# Reshaping a minibinder against ribosomal protein L20

The target is 60S ribosomal protein L20, a component of the large subunit of the eukaryotic ribosome. The site combines a sheet of strands with a neighbouring helix. The binder has 66 residues, forming two helices, a loop and a short strand.

Target sequence: MLMSRLNEYQVIGRRLPTESVPEPKLYRMRIFAPNVVVAKSRYWYFLQKLHKVKKASGEIVSANVIAEARPTKVKTFGIWIRYESRSGIHNMYKEYRDVTRVGAVETMYQDLAARHRARFRNIHILKVVELEKTDDVKRQYVKQYLTKDLKFPMPHRIQKSAKLFAPNAPSTFY

Starting binder: HEEFSEEEREFFRLLERLFEAMERRERSGGGNPELEEEVERLFEELLRFMEEHPDDSYFFTVINPQ

In silico complex, binder last:
């Protein structure tokens, strides 16, 4: 799948109500996808795999785009990733600077595709957070850019550093 | 120094156990009641954890319909 422009969707669904369970729990997923159809498909893929909830035995209550609150401010995003390769399962933590969560995630997908030929379907995003304080930055190379010369934001420089994926692949600008 | 909080470590541990159980069920071709019960138990454990430690930054959460 070519990495087209992504959106972040909040998809909320549940099992259909029954006489014994008139108000089932709601399951909420945050999904990065190019459109709502793909987002809903990934929601059902996960639930069917997990719980054997068929589309006919459940319903999507809402599916909407999550907008970036401050799309002009450069932030650092921490992304927890589970990646399936031929050699096994890899759990990774990566940090990216960008003005949007979606932008950071797009950079992450490009990074994994370039370094590991990882396909979109083999990459599972487990958590994405915005790091609010410099001391929350867990990667030395990102912390170095935050401290040294960033008076204000250089997303393309951080993208180059973030392309050095994994803890043992620091920025090319040592 | 700890790079992940205790809650984050527990979430990822539960999730990993769940994924491993789902893979075992898939390899058996389904229909094994012991494996089905294990997946259900681990999923319920994950749901309880998420209800006790709400955090909307995870890709999957549960919402009570109150």
């Amino acid at each position: 799948m070519l990495m087209s422009r992504l959106n972040e969707y909040q998809v909320i669904g549940r099992r259909l109500p029954t006489e014994s369970v008139p108000e089932p729990k709601l399951y909420r997923m945050r999904i990065f996808a190019p459109n709502v159809v793909v987002a809903k498909s990934r929601y059902w893929y996960f639930l069917q795999k997990l719980h054997k909830v068929k589309k006919a035995s459940g319903e999507i209550v809402s599916a909407n785009v999550i907008a970036e609150a401050r799309p002009t401010k450069v932030k650092t995003f921490g992304i927890w990733i589970r990646y399936e390769s031929r050699s096994g399962i890899h759990n990774m933590y990566k940090e990216y600077r960008d003005v949007t969560r979606v932008g950071a995630v797009e950079t992450m997908y490009q990074d994994l595709a370039a370094r590991h030929r990882a396909r979109f379907r083999n990459i599972h995003i487990l958590k994405v957070v915005e790091l609010e304080k410099t001391d929350d930055v867990k990667r030395q190379y990102v912390k170095q850019y935050l401290t040294k010369d960033l008076k204000f934001p250089m997303p393309h420089r951080i993208q180059k550093s973030a392309k050095l994926f994994a803890p043992n692949a620091p920025s090319t600008f040592y | 120094h700890e790079e992940f909080s205790e809650e984050e470590r527990e979430f990822f541990r539960l999730l990993e156990r769940l994924f491993e159980a789902m893979e075992r069920r898939e390899r058996s071709g389904g229909g094994n009641p012991e494996l089905e019960e294990e997946v259900e138990r681990l999923f319920e454990e994950l749901l309880r954890f998420m209800e006790e430690h709400p955090d909307d930054s995870y890709f999957f959460t549960v919402i009570n319909p109150q």

Nothing here is measured: every structure and every effect on binding is a prediction. Each round alters the current lead, the best design up to that point.

## Round 1: S to F at position 57, Y to H at position 58, F to Q at position 60

Problem: Binder loop residues S57 and Y58 rest against target K127, while strand residue F60 contacts target Y27, M29, F46 and L47. What does replacing all three do?

Solution: Computed binding goes down sharply, and no reliable pose emerges. Polar glutamine probably suits that hydrophobic patch poorly, but the three effects cannot be separated.

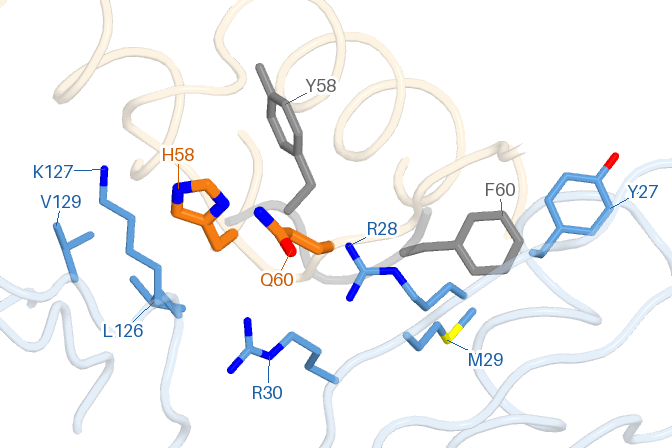
Replacements at 58 and 60 near target Y27, M29 and K127, with old side chains gray, new ones orange and target residues blue. Only one of the repeated predictions is pictured each time, with dashes for its possible hydrogen bonds; a bond that most other predictions lack is treated as absent in the text.

## Round 2: Y to Q at position 58, T to Q at position 61, I to V at position 63

Problem: Binder Y58 touches target K127, while T61 and I63 pair backbones with target R28 and L26. How does this trio fare?

Solution: Computed binding goes far down, with placement uncertain. Glutamine favors strands less than threonine, which may contribute.

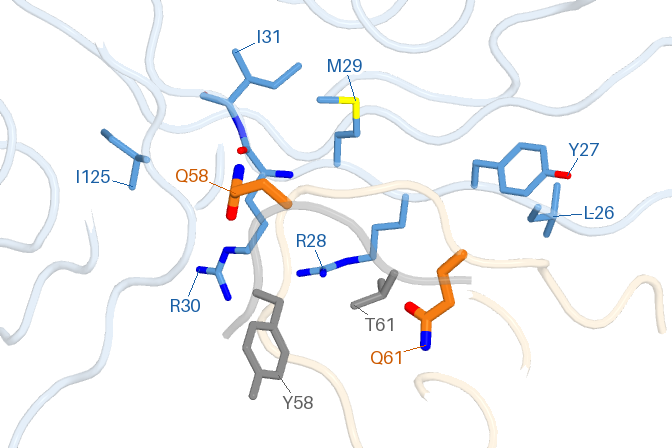
Replacements at 58 and 61, overlaid on the earlier pose, near target R28 and R30.

## Round 3: E to R at position 40, E to L at position 51, F to A at position 59

Problem: In the second helix, E40 hydrogen-bonds to target H51 and E51 forms a salt bridge with target K25. Loop residue F59 contacts target F46 and L126. What follows these replacements?

Solution: Computed binding goes down and the binder shifts. Both polar contacts disappear, and A59 keeps its backbone bonds but loses target F46. Any of these losses could matter.

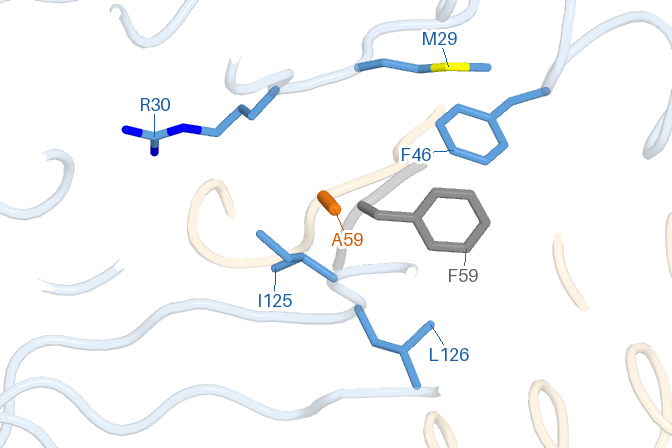
F to A at position 59, near target R30, F46 and L126.

## Round 4: F to Y at position 60

Problem: Binder F60 sits among target Y27, M29, F46 and L47. What does an added hydroxyl do?

Solution: Computed binding goes down steeply, leaving no dependable pose. The pocket likely lacks room or a hydrogen-bond partner for it.

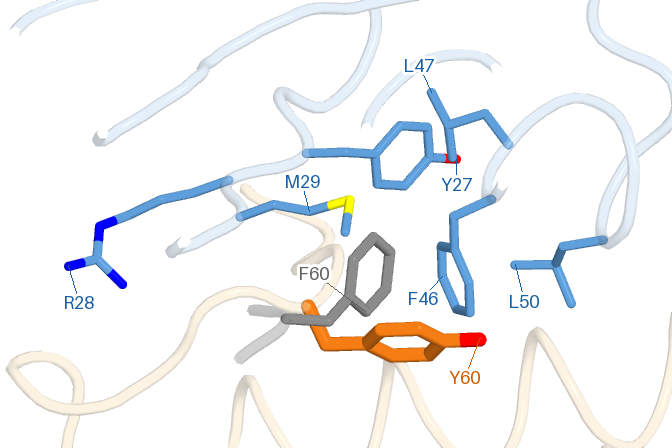
F to Y at position 60, overlaid on the earlier pose, among target Y27, M29 and F46.

## Round 5: R to A at position 9, F to V at position 12, E to I at position 16

Problem: In the first helix, R9 has no stable partner, F12 contacts target W80 and L126, and E16 pairs with target R82. How does reshaping this face turn out?

Solution: Computed binding goes up greatly, and all three replacements enter the lead. The pose shifts: V12 keeps target W80, I16 meets target N91 and L126, and binder F19 also reaches L126. Better hydrophobic packing may outweigh several lost salt bridges, though no single replacement can take credit.

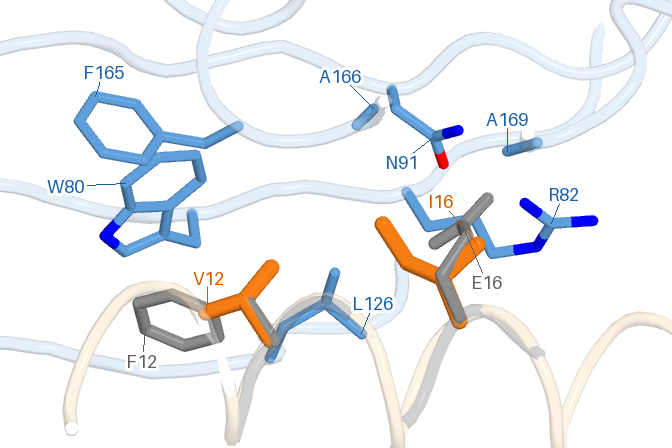
Replacements at 12 and 16 near target W80, N91 and L126, with the old binder overlaid on the new pose.

## Round 6: E to D at position 20

Problem: E20, in the first helix, only grazes target R82. What about a shorter acid?

Solution: Computed binding holds steady, so the lead stays. D20 gains a salt bridge to R82 while binder E23 loses its own, apparently an even trade.

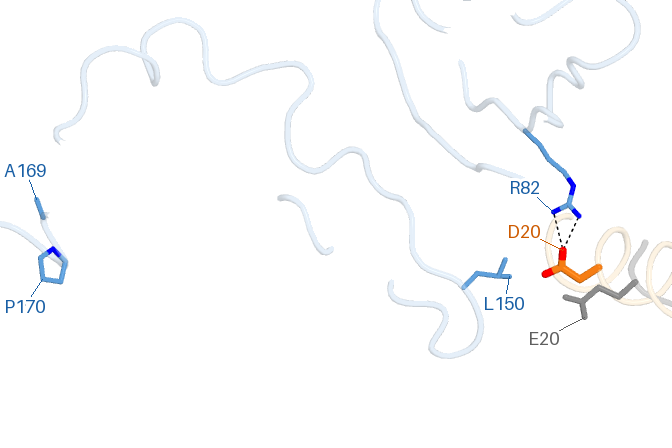
E to D at position 20, beside target R82.

## Round 7: E to N at position 23

Problem: One turn along, binder E23 forms that bridge with target R82. What happens without the charge?

Solution: Computed binding goes down heavily. The pose moves, and N23 merely brushes target R82 and I89. This arginine seems to need an acidic partner.

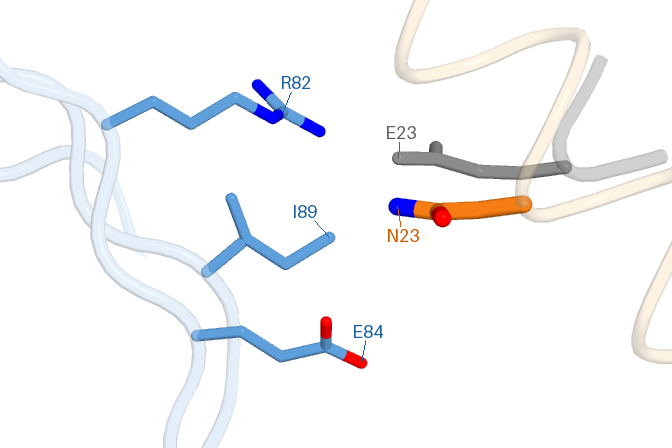
E to N at position 23, near target R82 and I89.

## Round 8: L to E at position 47

Problem: Binder L47, in the second helix, now lacks a lasting contact. What does an acid do here?

Solution: Computed binding is essentially unchanged, and L47 stays. E47 pairs with target K25, but water may compete for this bridge.

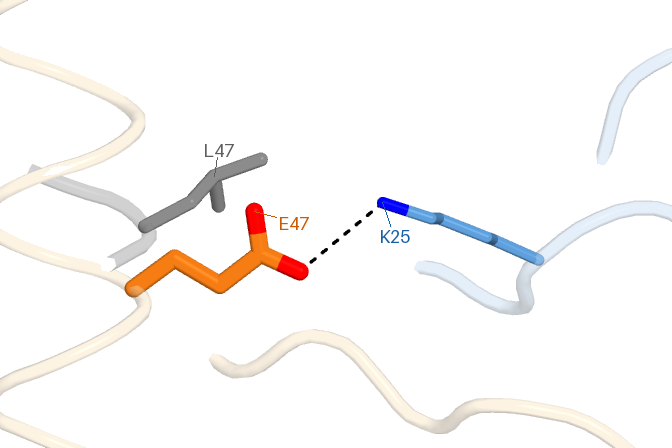
L to E at position 47, beside target K25.

## Round 9: S to D at position 57

Problem: Binder S57 hydrogen-bonds to target K127. How does a negative charge compare?

Solution: Computed binding stays level, and serine remains. D57 forms salt bridges with target R30 and R101, perhaps only offsetting the bond it gives up.

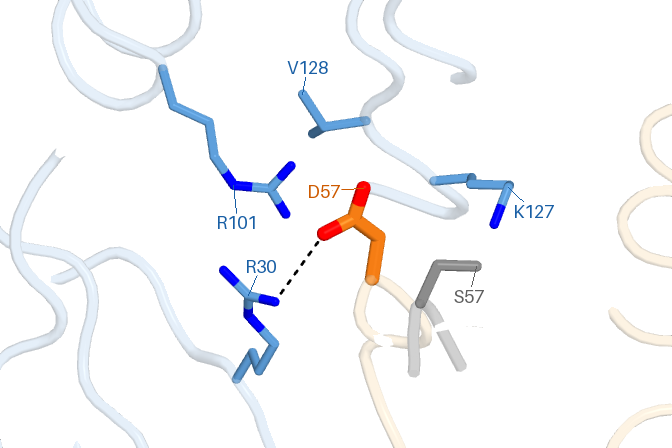
S to D at position 57, near target R30, R101 and K127.

## Round 10: E to F at position 20

Problem: Binder E20 lightly touches target R82. What does an aromatic ring do there?

Solution: Computed binding goes far down, with no trustworthy pose. The bulky ring may crowd the area around R82.

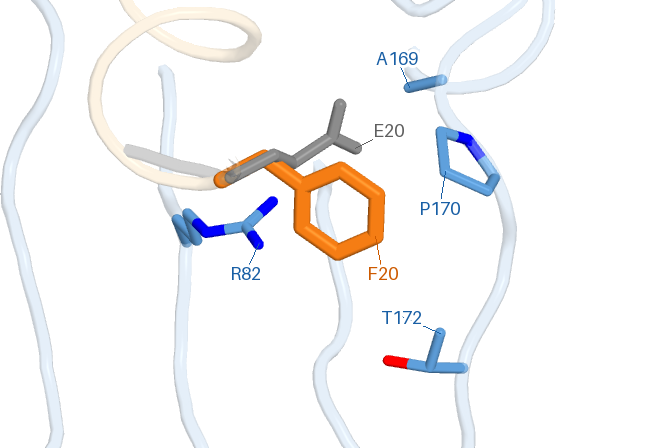
E to F at position 20, overlaid on the earlier pose, near target R82 and P170.

## Round 11: F to L at position 60

Problem: Binder F60 now contacts target Y27, M29, F46, L47 and L50. How does a smaller hydrophobic residue compare?

Solution: Computed binding goes down sharply. The binder shifts, and L60 reaches only Y27 and M29. With tyrosine also faring badly, the pocket appears to want both phenylalanine's size and its nonpolar ring.

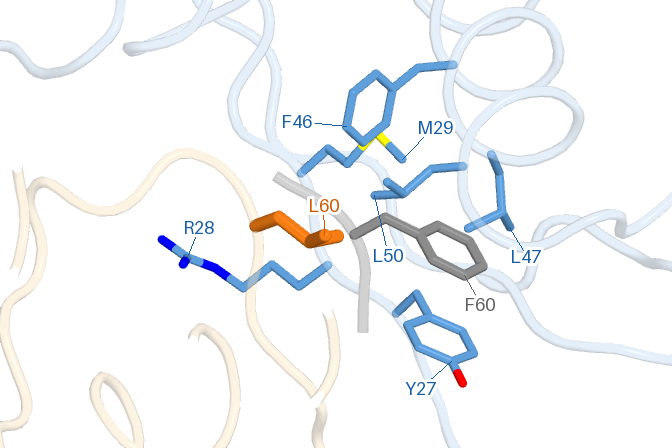
F to L at position 60, among target Y27, M29, F46 and L50.

## Round 12: R to K at position 13

Problem: R13, in the first helix, has no consistent target partner. Does the kind of positive charge matter?

Solution: Computed binding hardly moves, and arginine stays. Lysine finds no partner either, which likely explains the tie.

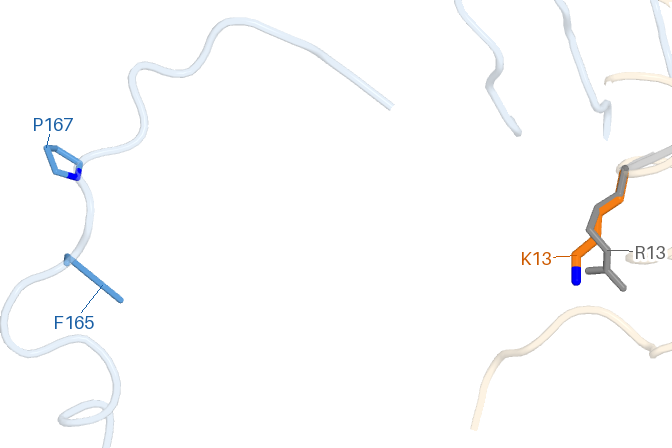
R to K at position 13, near target F165 and P167.

## Round 13: A to S at position 9, E to S at position 20, N to K at position 64

Problem: Binder A9 has no regular contact, E20 grazes target R82, and N64, just past the strand, grazes target K25. What do these replacements do together?

Solution: Computed binding is about the same, so none is kept. S20 hydrogen-bonds to target R82, while binder D55 loses its bridge to target K127, possibly cancelling the gain.

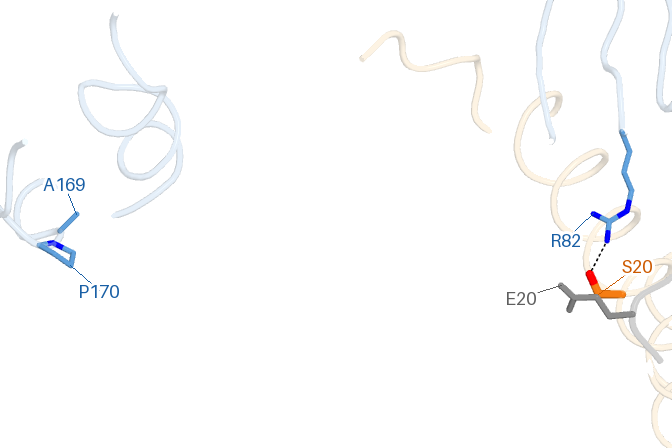
E to S at position 20, beside target R82.

## Round 14: E to P at position 20

Problem: Binder E20 makes only a glancing contact with target R82. What about proline?

Solution: Computed binding goes down steeply. In a shifted pose, V12 loses target W80 and I16 loses target N91. Proline lacks the backbone hydrogen a helix needs and probably distorts it, unlike the tolerated aspartate and serine.

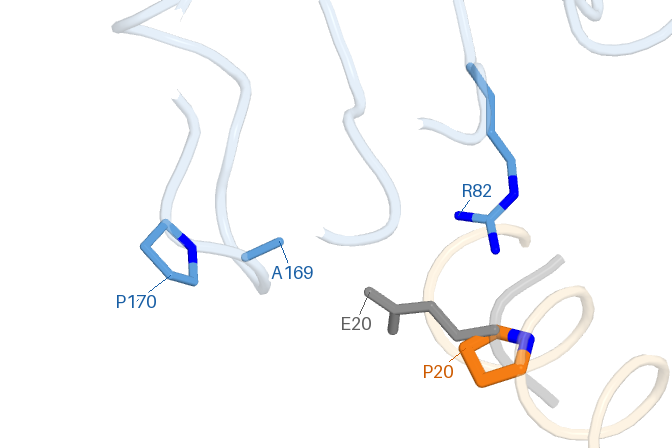
E to P at position 20, near target R82 and A169.

## Round 15: R to N at position 25

Problem: Late in the first helix, R25 hydrogen-bonds to target H51 and the backbone of target K49. What does a shorter, neutral residue do?

Solution: Computed binding shows no real change, and R25 remains. N25 keeps the bond to H51, which may suffice.

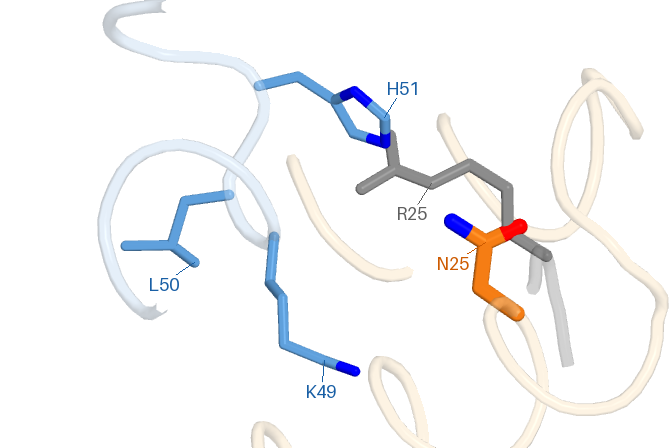
R to N at position 25, near target K49 and H51.

## Round 16: F to L at position 59

Problem: Binder F59 lies against target M29 and F46 and pairs backbones with target R30. How does leucine fare?

Solution: Computed binding goes up, and L59 joins the lead. It keeps the backbone bond and nestles against target R30 and I125. Leucine may fit better than the ring while offering more surface than round 3's alanine, though that came with other replacements.

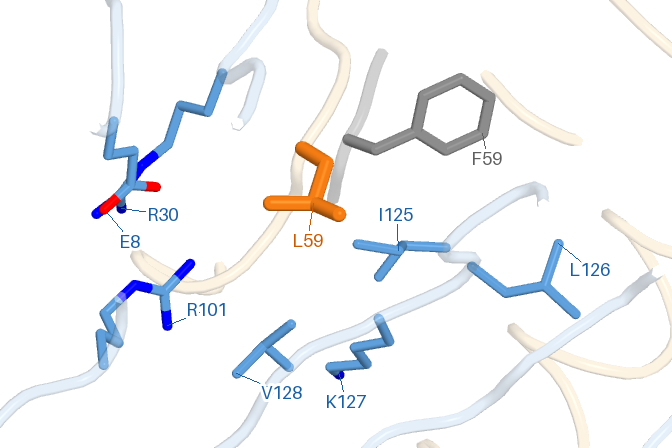
F to L at position 59, near target R30, I125 and L126.

## Round 17: S to D at position 57

Problem: With L59 in place, binder S57 only skims target R30, K127 and V128. What does aspartate do in this setting?

Solution: This time computed binding goes up, and D57 is carried forward. It forms a salt bridge with target R30. Unlike in round 9, serine has no hydrogen bond to surrender, which may make the bridge a net gain.

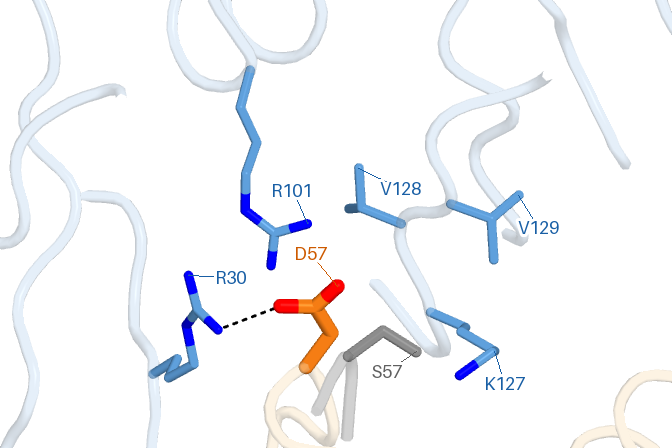
S to D at position 57, near target R30, K127 and V128.

## Round 18: Y to G at position 58

Problem: Binder Y58 makes only faint contact with target R28, R30 and K127. What happens without its side chain?

Solution: Computed binding goes down greatly. G58 gains a backbone bond to target R28, but binder F60 loses target L50 and F19 loses target K49. Tyrosine may help shape the loop, consistent with the drops in rounds 1 and 2, which also replace it.

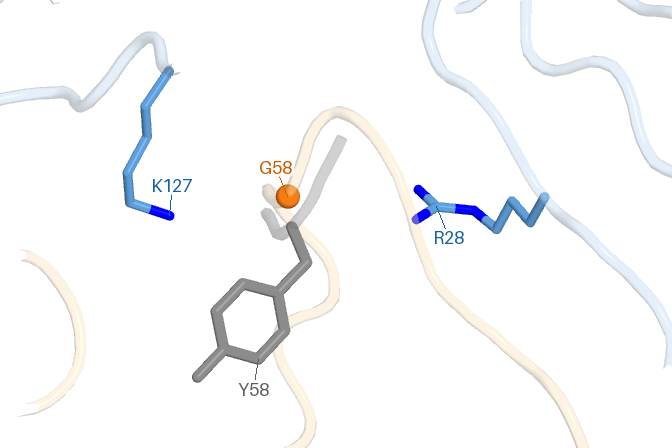
Y to G at position 58, near target R28 and K127.

## The resulting design

The best design comes from round 17 and carries A9, V12, I16, D57 and L59. Its computed binding is far above the start's, and its interface is confidently predicted.

Final binder: HEEFSEEEAEFVRLLIRLFEAMERRERSGGGNPELEEEVERLFEELLRFMEEHPDDDYLFTVINPQ

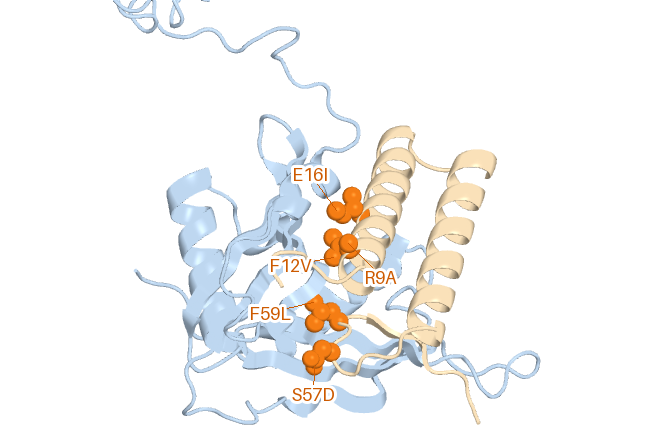
The final complex, with the target pale blue, the binder pale orange and changed side chains as orange spheres.

## What this target wants

The predictions favor a binder strand that pairs with target L26 and R28, anchored by phenylalanine at 60 against target Y27, M29, F46 and L50. In the preceding loop, they favor tyrosine at 58, leucine at 59 and, alongside that leucine, aspartate at 57 facing target R30.

The first helix does best with a nonpolar face toward target W80 and L126, including V12 and I16 (tested together with A9) and the unchanged F19. It also wants an acid within reach of target R82, supplied by E23.

Positions 13, 25 and 47 tolerate the replacements tried, and an added salt bridge does not guarantee a gain. The predictions argue against tyrosine or leucine at 60, glycine at 58, asparagine at 23, and phenylalanine or proline at 20.